Fitting a minibinder to a Pseudomonas glycosyltransferase

The site on this Pseudomonas glycosyltransferase posed a problem of mixed chemistry. Aliphatic side chains on its helices lay among charged groups and loops bearing histidine, glutamine and threonine. A partner had to cover nonpolar surface while satisfying polar groups that would otherwise bond to water.

The target sequence was: MILVTVGTQLPFDRLIKAVERWAVANDYTNIMFQTGNSEYIPALGLVRKFIPAAELELLLYQAKLVVGHAGIGTIISCLSLRKPVVIMPRDFKLGEHRNDHQKATVSRLRYLKGVFAADSEFELEAVIESALQVAVSDVDTAFPKYAKETLVRHIRSRVL

The 63-residue minibinder began as: LKEQYEEIMKKLNELKETEEVEHLKYELEEVFEEYENGELSARMASPTFSVIQAMQEEAKARQ

Predicted complex (target, then binder):
Amino acid sequence: MILVTVGTQLPFDRLIKAVERWAVANDYTNIMFQTGNSEYIPALGLVRKFIPAAELELLLYQAKLVVGHAGIGTIISCLSLRKPVVIMPRDFKLGEHRNDHQKATVSRLRYLKGVFAADSEFELEAVIESALQVAVSDVDTAFPKYAKETLVRHIRSRVL
Amino acid sequence: LKEQYEEIMKKLNELKETEEVEHLKYELEEVFEEYENGELSARMASPTFSVIQAMQEEAKARQ
Repeated sequence: MILVTVGTQLPFDRLIKAVERWAVANDYTNIMFQTGNSEYIPALGLVRKFIPAAELELLLYQAKLVVGHAGIGTIISCLSLRKPVVIMPRDFKLGEHRNDHQKATVSRLRYLKGVFAADSEFELEAVIESALQVAVSDVDTAFPKYAKETLVRHIRSRVL
Repeated sequence: LKEQYEEIMKKLNELKETEEVEHLKYELEEVFEEYENGELSARMASPTFSVIQAMQEEAKARQ
């Protein structure tokens, strides 16, 4: 099962449409879409506007891949469960966010094991396909203890 | 978690306003809003608070 999550901020139809295009092209229908405030309703899979936190935790556990907006809470939750995650940042110029901070989140986190970044919908299909090849053992296995330190060191090396 | 959010935000507000500090404030606000809206449980959000706090502490040490 693939879980697609856009959060509940401004609409993010662009991500939903891009994942749907990939799913149609690959005949992949085992998808749960969390659409939030987005207006586009995909024609395949299961669609929910809002998923309560307890149910979301179960879905994250069950998912073989998460595809989502570049929210740090989503990313860290996936890594904590050893779940590979594909992220695409919201874009201020497209009316998807009030700023471009998600682009900075992508820039800082894209080199972590288990994080796969698409800067736009044009890379998303290839990035999804790459992420589907990832075994659970290739995601950081010690996140609560070592991944925090590794993340901080990784960010330092990119900023300095 | 509300108390942890407030503590981290207070410490971030005591630092110089760099791009790094402003970004950490944004990320902290983002995850706290997701927790408050019922999108993330405390268990799901807590590791993110810990990561942001560690980055806040490192930013403080550099100033």

The binder met the site through its second and third helices and the loop between them. Each trial made one substitution in the parent sequence, meaning the best design up to that point, and was judged against it. All structures and binding outcomes described here were computed, and none was measured.

The first trial, E34Q in the second helix, lowered predicted affinity. The binder's Glu34 had only grazed the target's His69, Gly73 and Thr74, and glutamine grazed Thr8 instead. Nearby, the binder's Glu30 lost a hydrogen bond to the backbone of the target's Ile72 while the binder's Glu27 gained one. These exchanges offered no clear explanation.

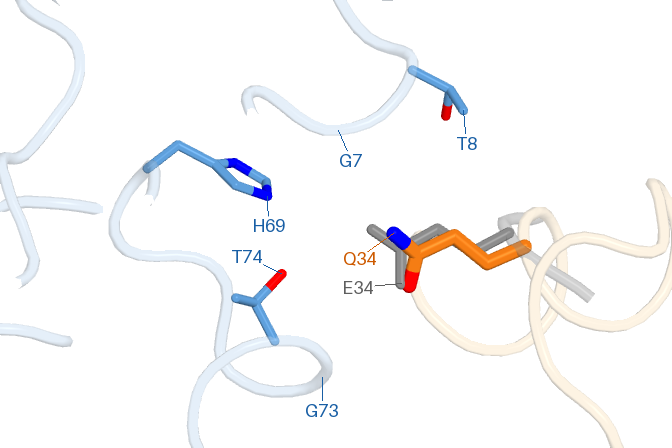
E34Q is shown with the old side chain in gray, the new one in orange, and the target's Gly7, Thr8, His69, Gly73 and Thr74 in blue. The close-ups each come from a single predicted structure, whose polar contacts are dashed; the text counts only contacts that most of the models share.

M44Q, in the third helix, was predicted to be damaging. Methionine had rested against the target's Leu56 and Glu57, with a backbone hydrogen bond to Ser77. Glutamine gave these up to contact the target's Ala53 and bond to its backbone. The new polar link apparently did not repay the lost packing.

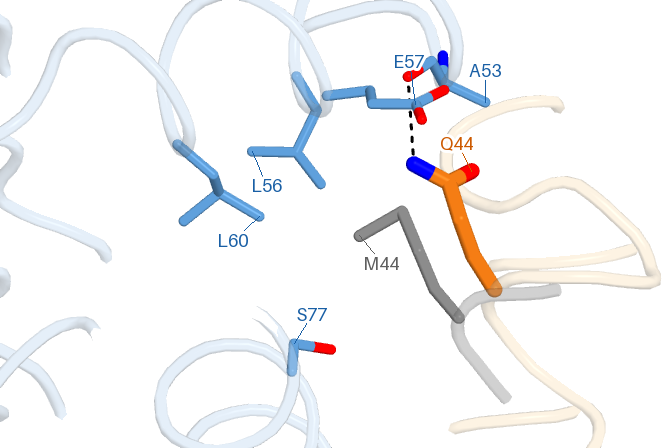
M44Q appears with the target's Ala53, Leu56, Glu57, Leu60 and Ser77.

With V51T, also in the third helix, predicted affinity was lower. Valine had contacted the target's Phe143, whereas threonine lay against Ile76. The two side chains are similar in shape, so the cost may have come from placing a hydroxyl among nonpolar neighbors.

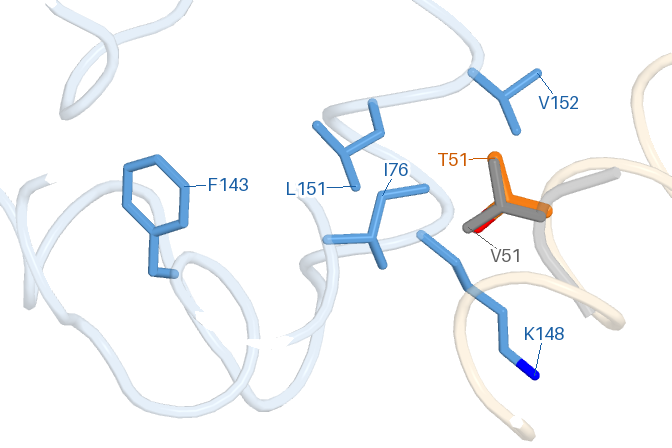
V51T is shown near the target's Ile76, Phe143, Lys148, Leu151 and Val152.

V31Q in the second helix also reduced predicted affinity. Valine had sat against the target's Gly73, which glutamine only brushed. The binder moved on the site, and its His23 lost contact with the target's Ala104 and Thr105. Glycine allows a helix to approach closely, and a longer polar side chain probably fitted that approach poorly.

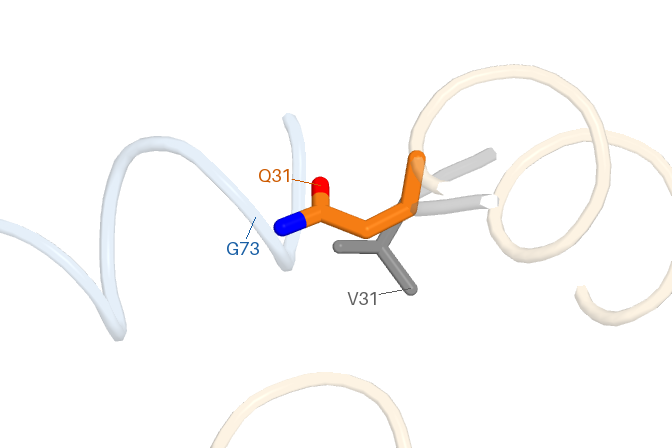
V31Q is drawn with the target's Gly73.

Y26F, in the same helix, was predicted to be damaging. Tyrosine had lain against the target's His97 and His101 and hydrogen-bonded to His97. Phenylalanine kept only the His101 contact, suggesting that in this parent the hydroxyl helped hold the ring against the target's loop.

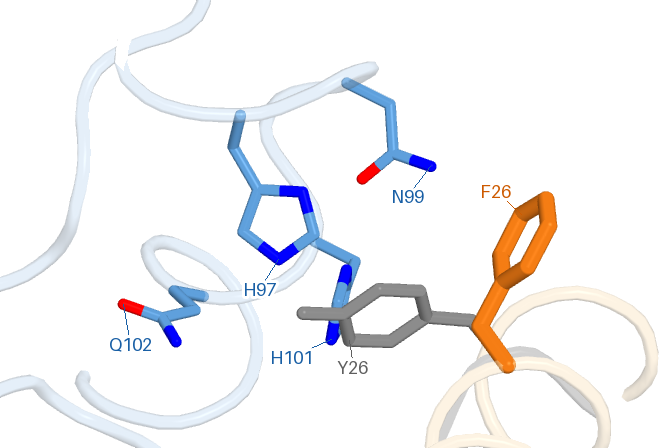
Y26F appears beside the target's His97, Asn99, His101 and Gln102.

S41W, in the connecting loop, made predicted affinity much lower. Serine had made glancing contact with the target's Ala53 and Glu57. With tryptophan, the binder could not be placed reliably on the target. The indole may have been too bulky, but there were no dependable contacts from which to judge.

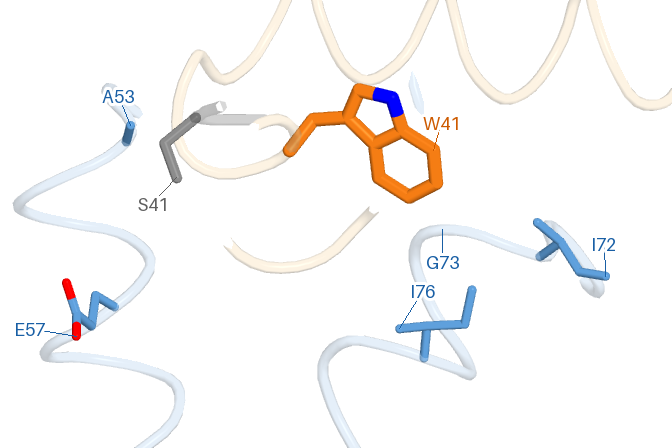
S41W is shown with the target's Ala53, Glu57, Ile72, Gly73 and Ile76.

P47L in the third helix was predicted to be advantageous and entered the parent sequence. Proline had scarcely reached the target's Ile76, Ser80 and Phe143. Leucine settled against Ile76, Lys148 and Leu151, and the binder's Met44 gained packing with the target's Ser77 and Leu81. Better nonpolar coverage was the likely cause, perhaps helped by restoring a backbone NH to the helix. The gain came despite lost hydrogen bonds from the binder's His23 to the target's His101 and from the binder's Tyr26 to the target's His97.

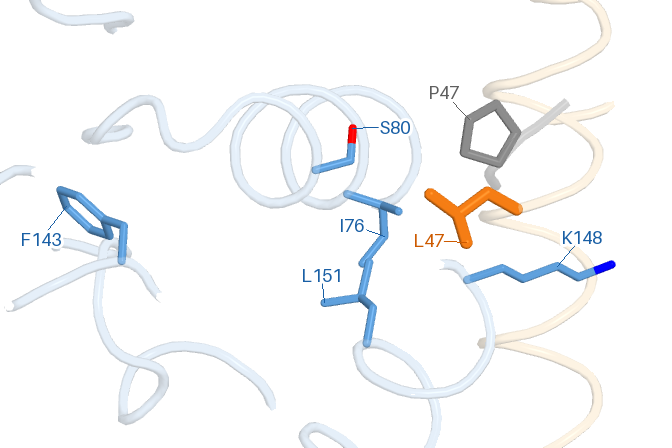
P47L is drawn among the target's Ile76, Ser80, Phe143, Lys148 and Leu151.

Predicted affinity was higher with M55F, further along that helix, and this substitution was also carried forward. Methionine had only skimmed the target's Arg108, Leu109, Ile155 and Val159. Phenylalanine made firm contact with Arg108 and Leu109. A broad, rigid ring plausibly covered the leucine and the flank of the arginine better than a flexible chain did.

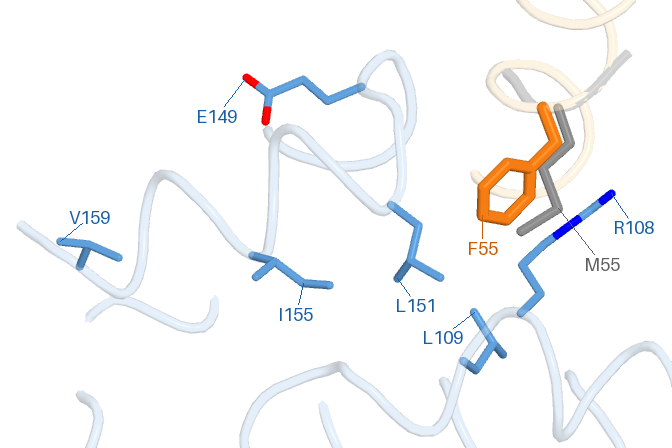
M55F appears with the target's Arg108, Leu109, Glu149, Leu151, Ile155 and Val159.

Y26F was tried again in the new parent sequence and was now predicted to be tolerated, though it was not retained. Tyrosine and phenylalanine both lay against the target's Asn99 and His101. With the bond to His97 already gone, the hydroxyl apparently had little to contribute. The same substitution could thus fare differently as its surroundings changed.

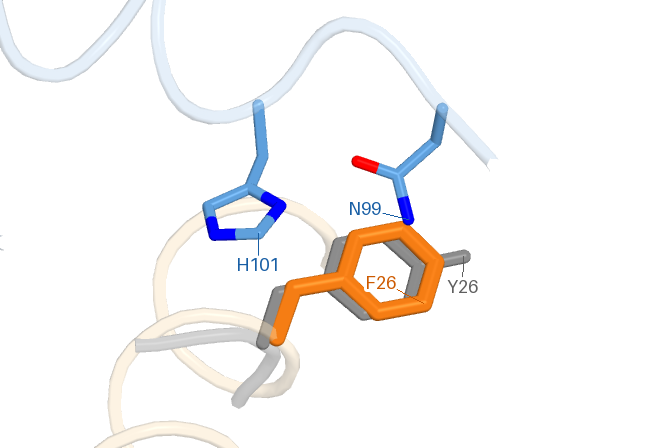
Y26F is shown beside the target's Asn99 and His101.

F55K was predicted to be severely damaging. Where the ring had covered the target's Arg108 and Leu109, lysine merely brushed Leu109, and the binder's Ile52 lost its contact with the target's Ile72. Lost nonpolar surface and a positive charge near arginine could both have contributed.

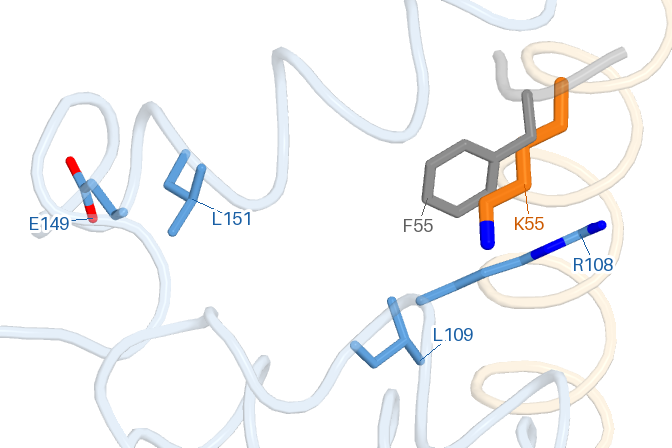
F55K is drawn with the target's Arg108, Leu109, Glu149 and Leu151.

H23N in the second helix raised predicted affinity and joined the parent sequence. Asparagine rested against the target's His101 and Ala104, just as histidine had, while the binder's Glu30 lost its hydrogen bond and packing with the target's Gln9. The contacts did not account for the improvement.

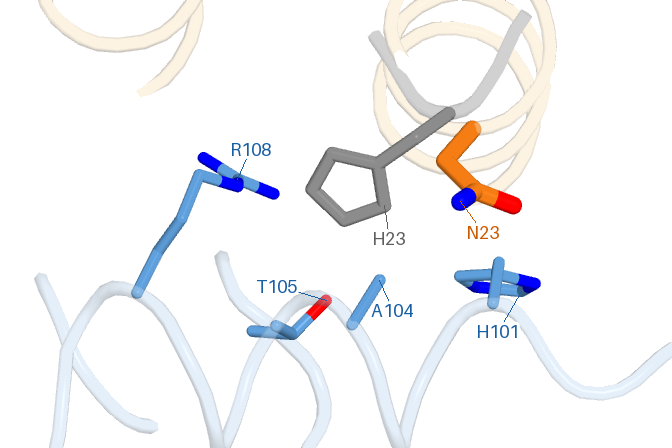
H23N appears near the target's His101, Ala104, Thr105 and Arg108.

Predicted affinity was far lower with E27L, one helical turn away. Glutamate had lain against the target's Ile72, hydrogen-bonded to Thr105 and formed a salt bridge with Arg108. Leucine preserved only the Ile72 contact. The binder changed position, and its Glu30 lost hydrogen bonds to the target's His101 and Gln102. The carboxylate therefore seemed to anchor this helix in a way that hydrocarbon could not.

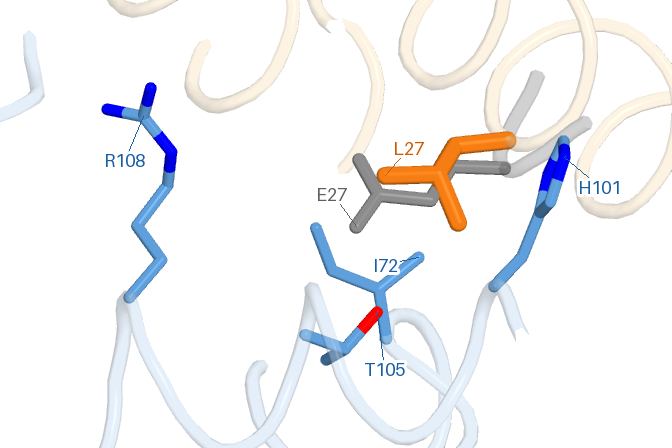
E27L is shown with the target's Ile72, His101, Thr105 and Arg108.

E34M left predicted affinity essentially unchanged and was not kept. The binder's glutamate had grazed the target's Gln9, His69 and Gly73, and methionine was similarly loose against Gly73 and Thr74. Since the charge was dispensable here, its removal alone was an unconvincing explanation for the earlier glutamine result.

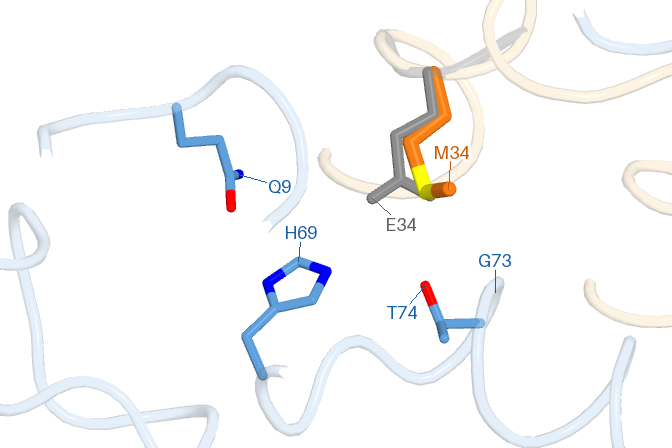
E34M is drawn beside the target's Gln9, His69, Gly73 and Thr74.

F55L was predicted to be damaging. In this parent, phenylalanine contacted the target's Arg108, Leu109 and Ile155. Leucine kept Arg108 and reached Val159 but lost Leu109 and Ile155. Together with the methionine and lysine results, this suggested that the ring's size and shape mattered as well as its nonpolar character.

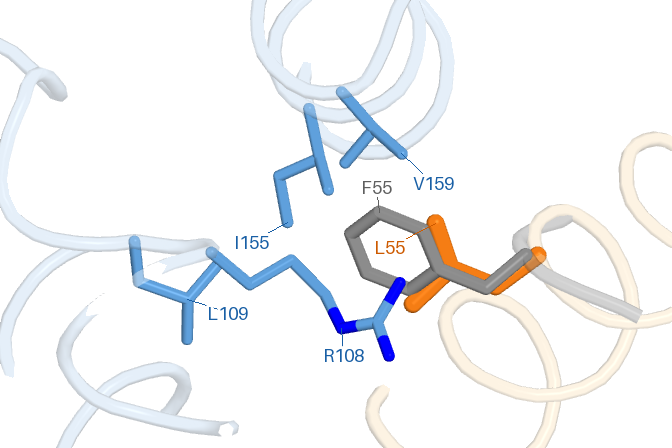
F55L appears among the target's Arg108, Leu109, Ile155 and Val159.

E58L, near the end of the third helix, was predicted to be neutral, and the parent stood. Glutamate had formed a salt bridge with the target's Arg156 in the starting design but by now had no persistent partner. Leucine only skimmed the target's Val159, presumably burying too little surface to matter.

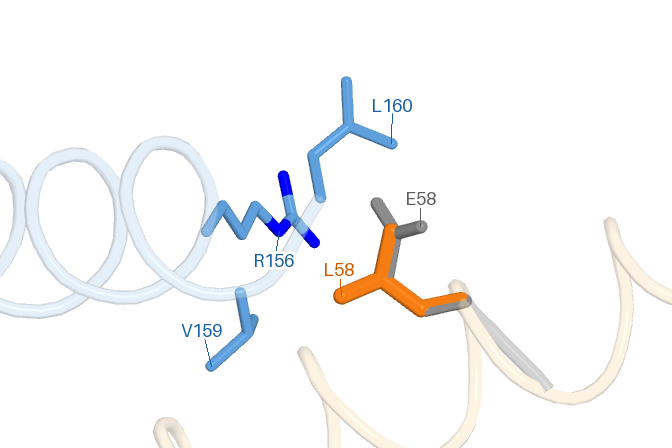
E58L is shown near the target's Arg156, Val159 and Leu160.

Y26T gave lower predicted affinity. Tyrosine had spanned the target's Asn99 and His101, whereas threonine contacted His101 alone. The binder's Asn23 also lost contact with the target's Ala104, and the binder's Glu30 exchanged a hydrogen bond to the target's Gln102 for one to Gln9. Releasing Asn99 may have loosened the fit along this loop.

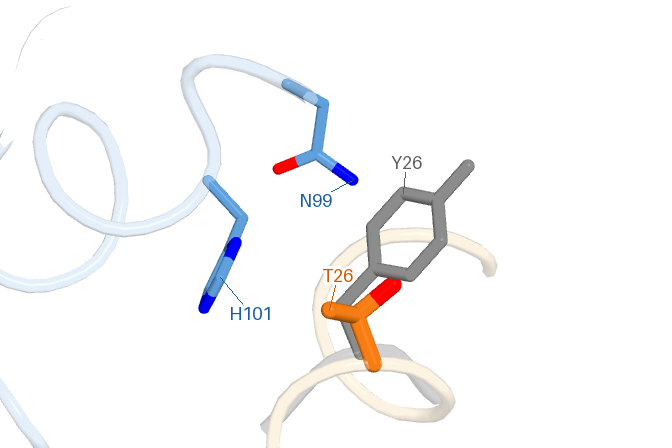
Y26T is drawn with the target's Asn99 and His101.

E39M in the connecting loop was predicted to be tolerated but was not adopted. Glutamate had lain against the target's Thr8 and Phe50 and hydrogen-bonded to Thr8. Methionine lost the bond, kept the packing and also reached the target's Gln34. A long side chain of either polarity seemed adequate.

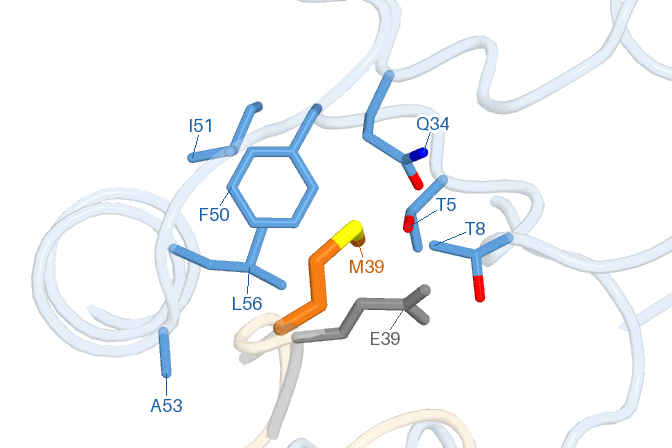
E39M appears with the target's Thr5, Thr8, Gln34, Phe50, Ile51, Ala53 and Leu56.

R43E, early in the third helix, made little difference to predicted affinity and was set aside. Arginine's salt bridge with the target's Glu57 disappeared, and the new glutamate found no lasting partner. The bridge may have been worth little in competition with water, or a new hydrogen bond from the binder's Ser41 to the target's Glu57 may have compensated.

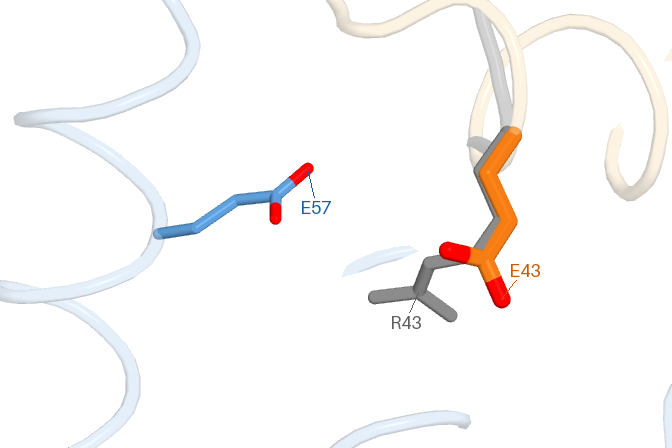
R43E is shown with the target's Glu57.

Y26S was predicted to be tolerated, leaving the parent sequence unchanged. Serine kept contact with the target's His101 and replaced the ring's packing against Asn99 with a hydrogen bond. An aromatic ring was thus not required. The tolerated residues at this position all engaged Asn99, which may explain why serine fared better than threonine.

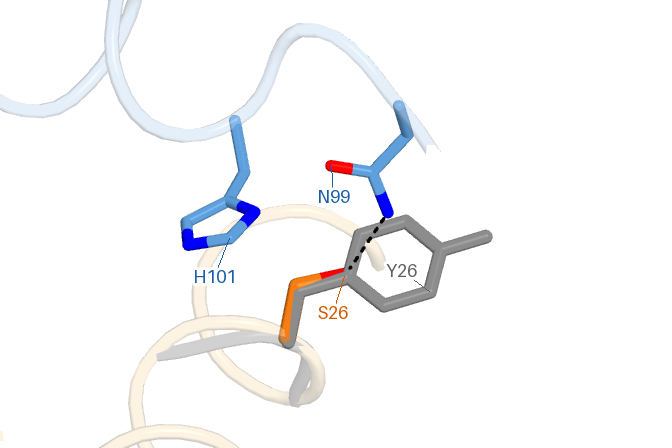
Y26S is drawn beside the target's Asn99 and His101.

The best design overall combined P47L, M55F and H23N. Its predicted affinity was much higher than that of the starting design, and its interface was modelled with confidence.

Its sequence was: LKEQYEEIMKKLNELKETEEVENLKYELEEVFEEYENGELSARMASLTFSVIQAFQEEAKARQ

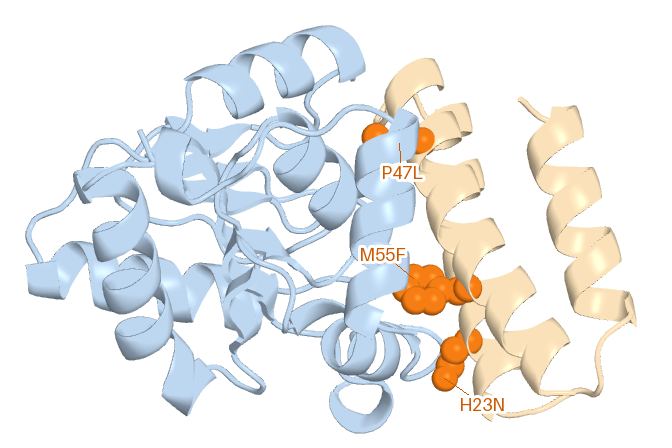
The whole final complex is shown with the target in pale blue, the binder in pale orange, and the side chains that differ from the start as orange spheres.

The predictions favored a nonpolar face on the binder's third helix. Leucine at position 47 covered the target's Ile76 and Leu151, and phenylalanine at 55 covered its Arg108, Leu109 and Ile155. Methionine at 44 and valine at 51 fared better than their polar replacements. The binder's Thr48 and Ile52 completed this face against the target's Ile72, although neither was varied.

On the second helix, the predictions favored glutamate at 27, paired with the target's Thr105 and Arg108, along with asparagine at 23 and valine at 31. Position 26 accepted tyrosine, phenylalanine or serine when the target's Asn99 and His101 were both engaged. The binder's Glu30 hydrogen-bonded to the target's His97, His101 and Gln102, and the binder's Gly38 made a backbone bond to the target's Ala53, but neither was tested. Binder positions 39, 43 and 58 each tolerated a marked change in chemistry, while 34 accepted methionine but, in an earlier parent, not glutamine. The predictions weighed against polar replacements at 31, 44 and 51, against leucine at 55 and threonine at 26, and most heavily against tryptophan at 41, lysine at 55 and leucine in place of the carboxylate at 27.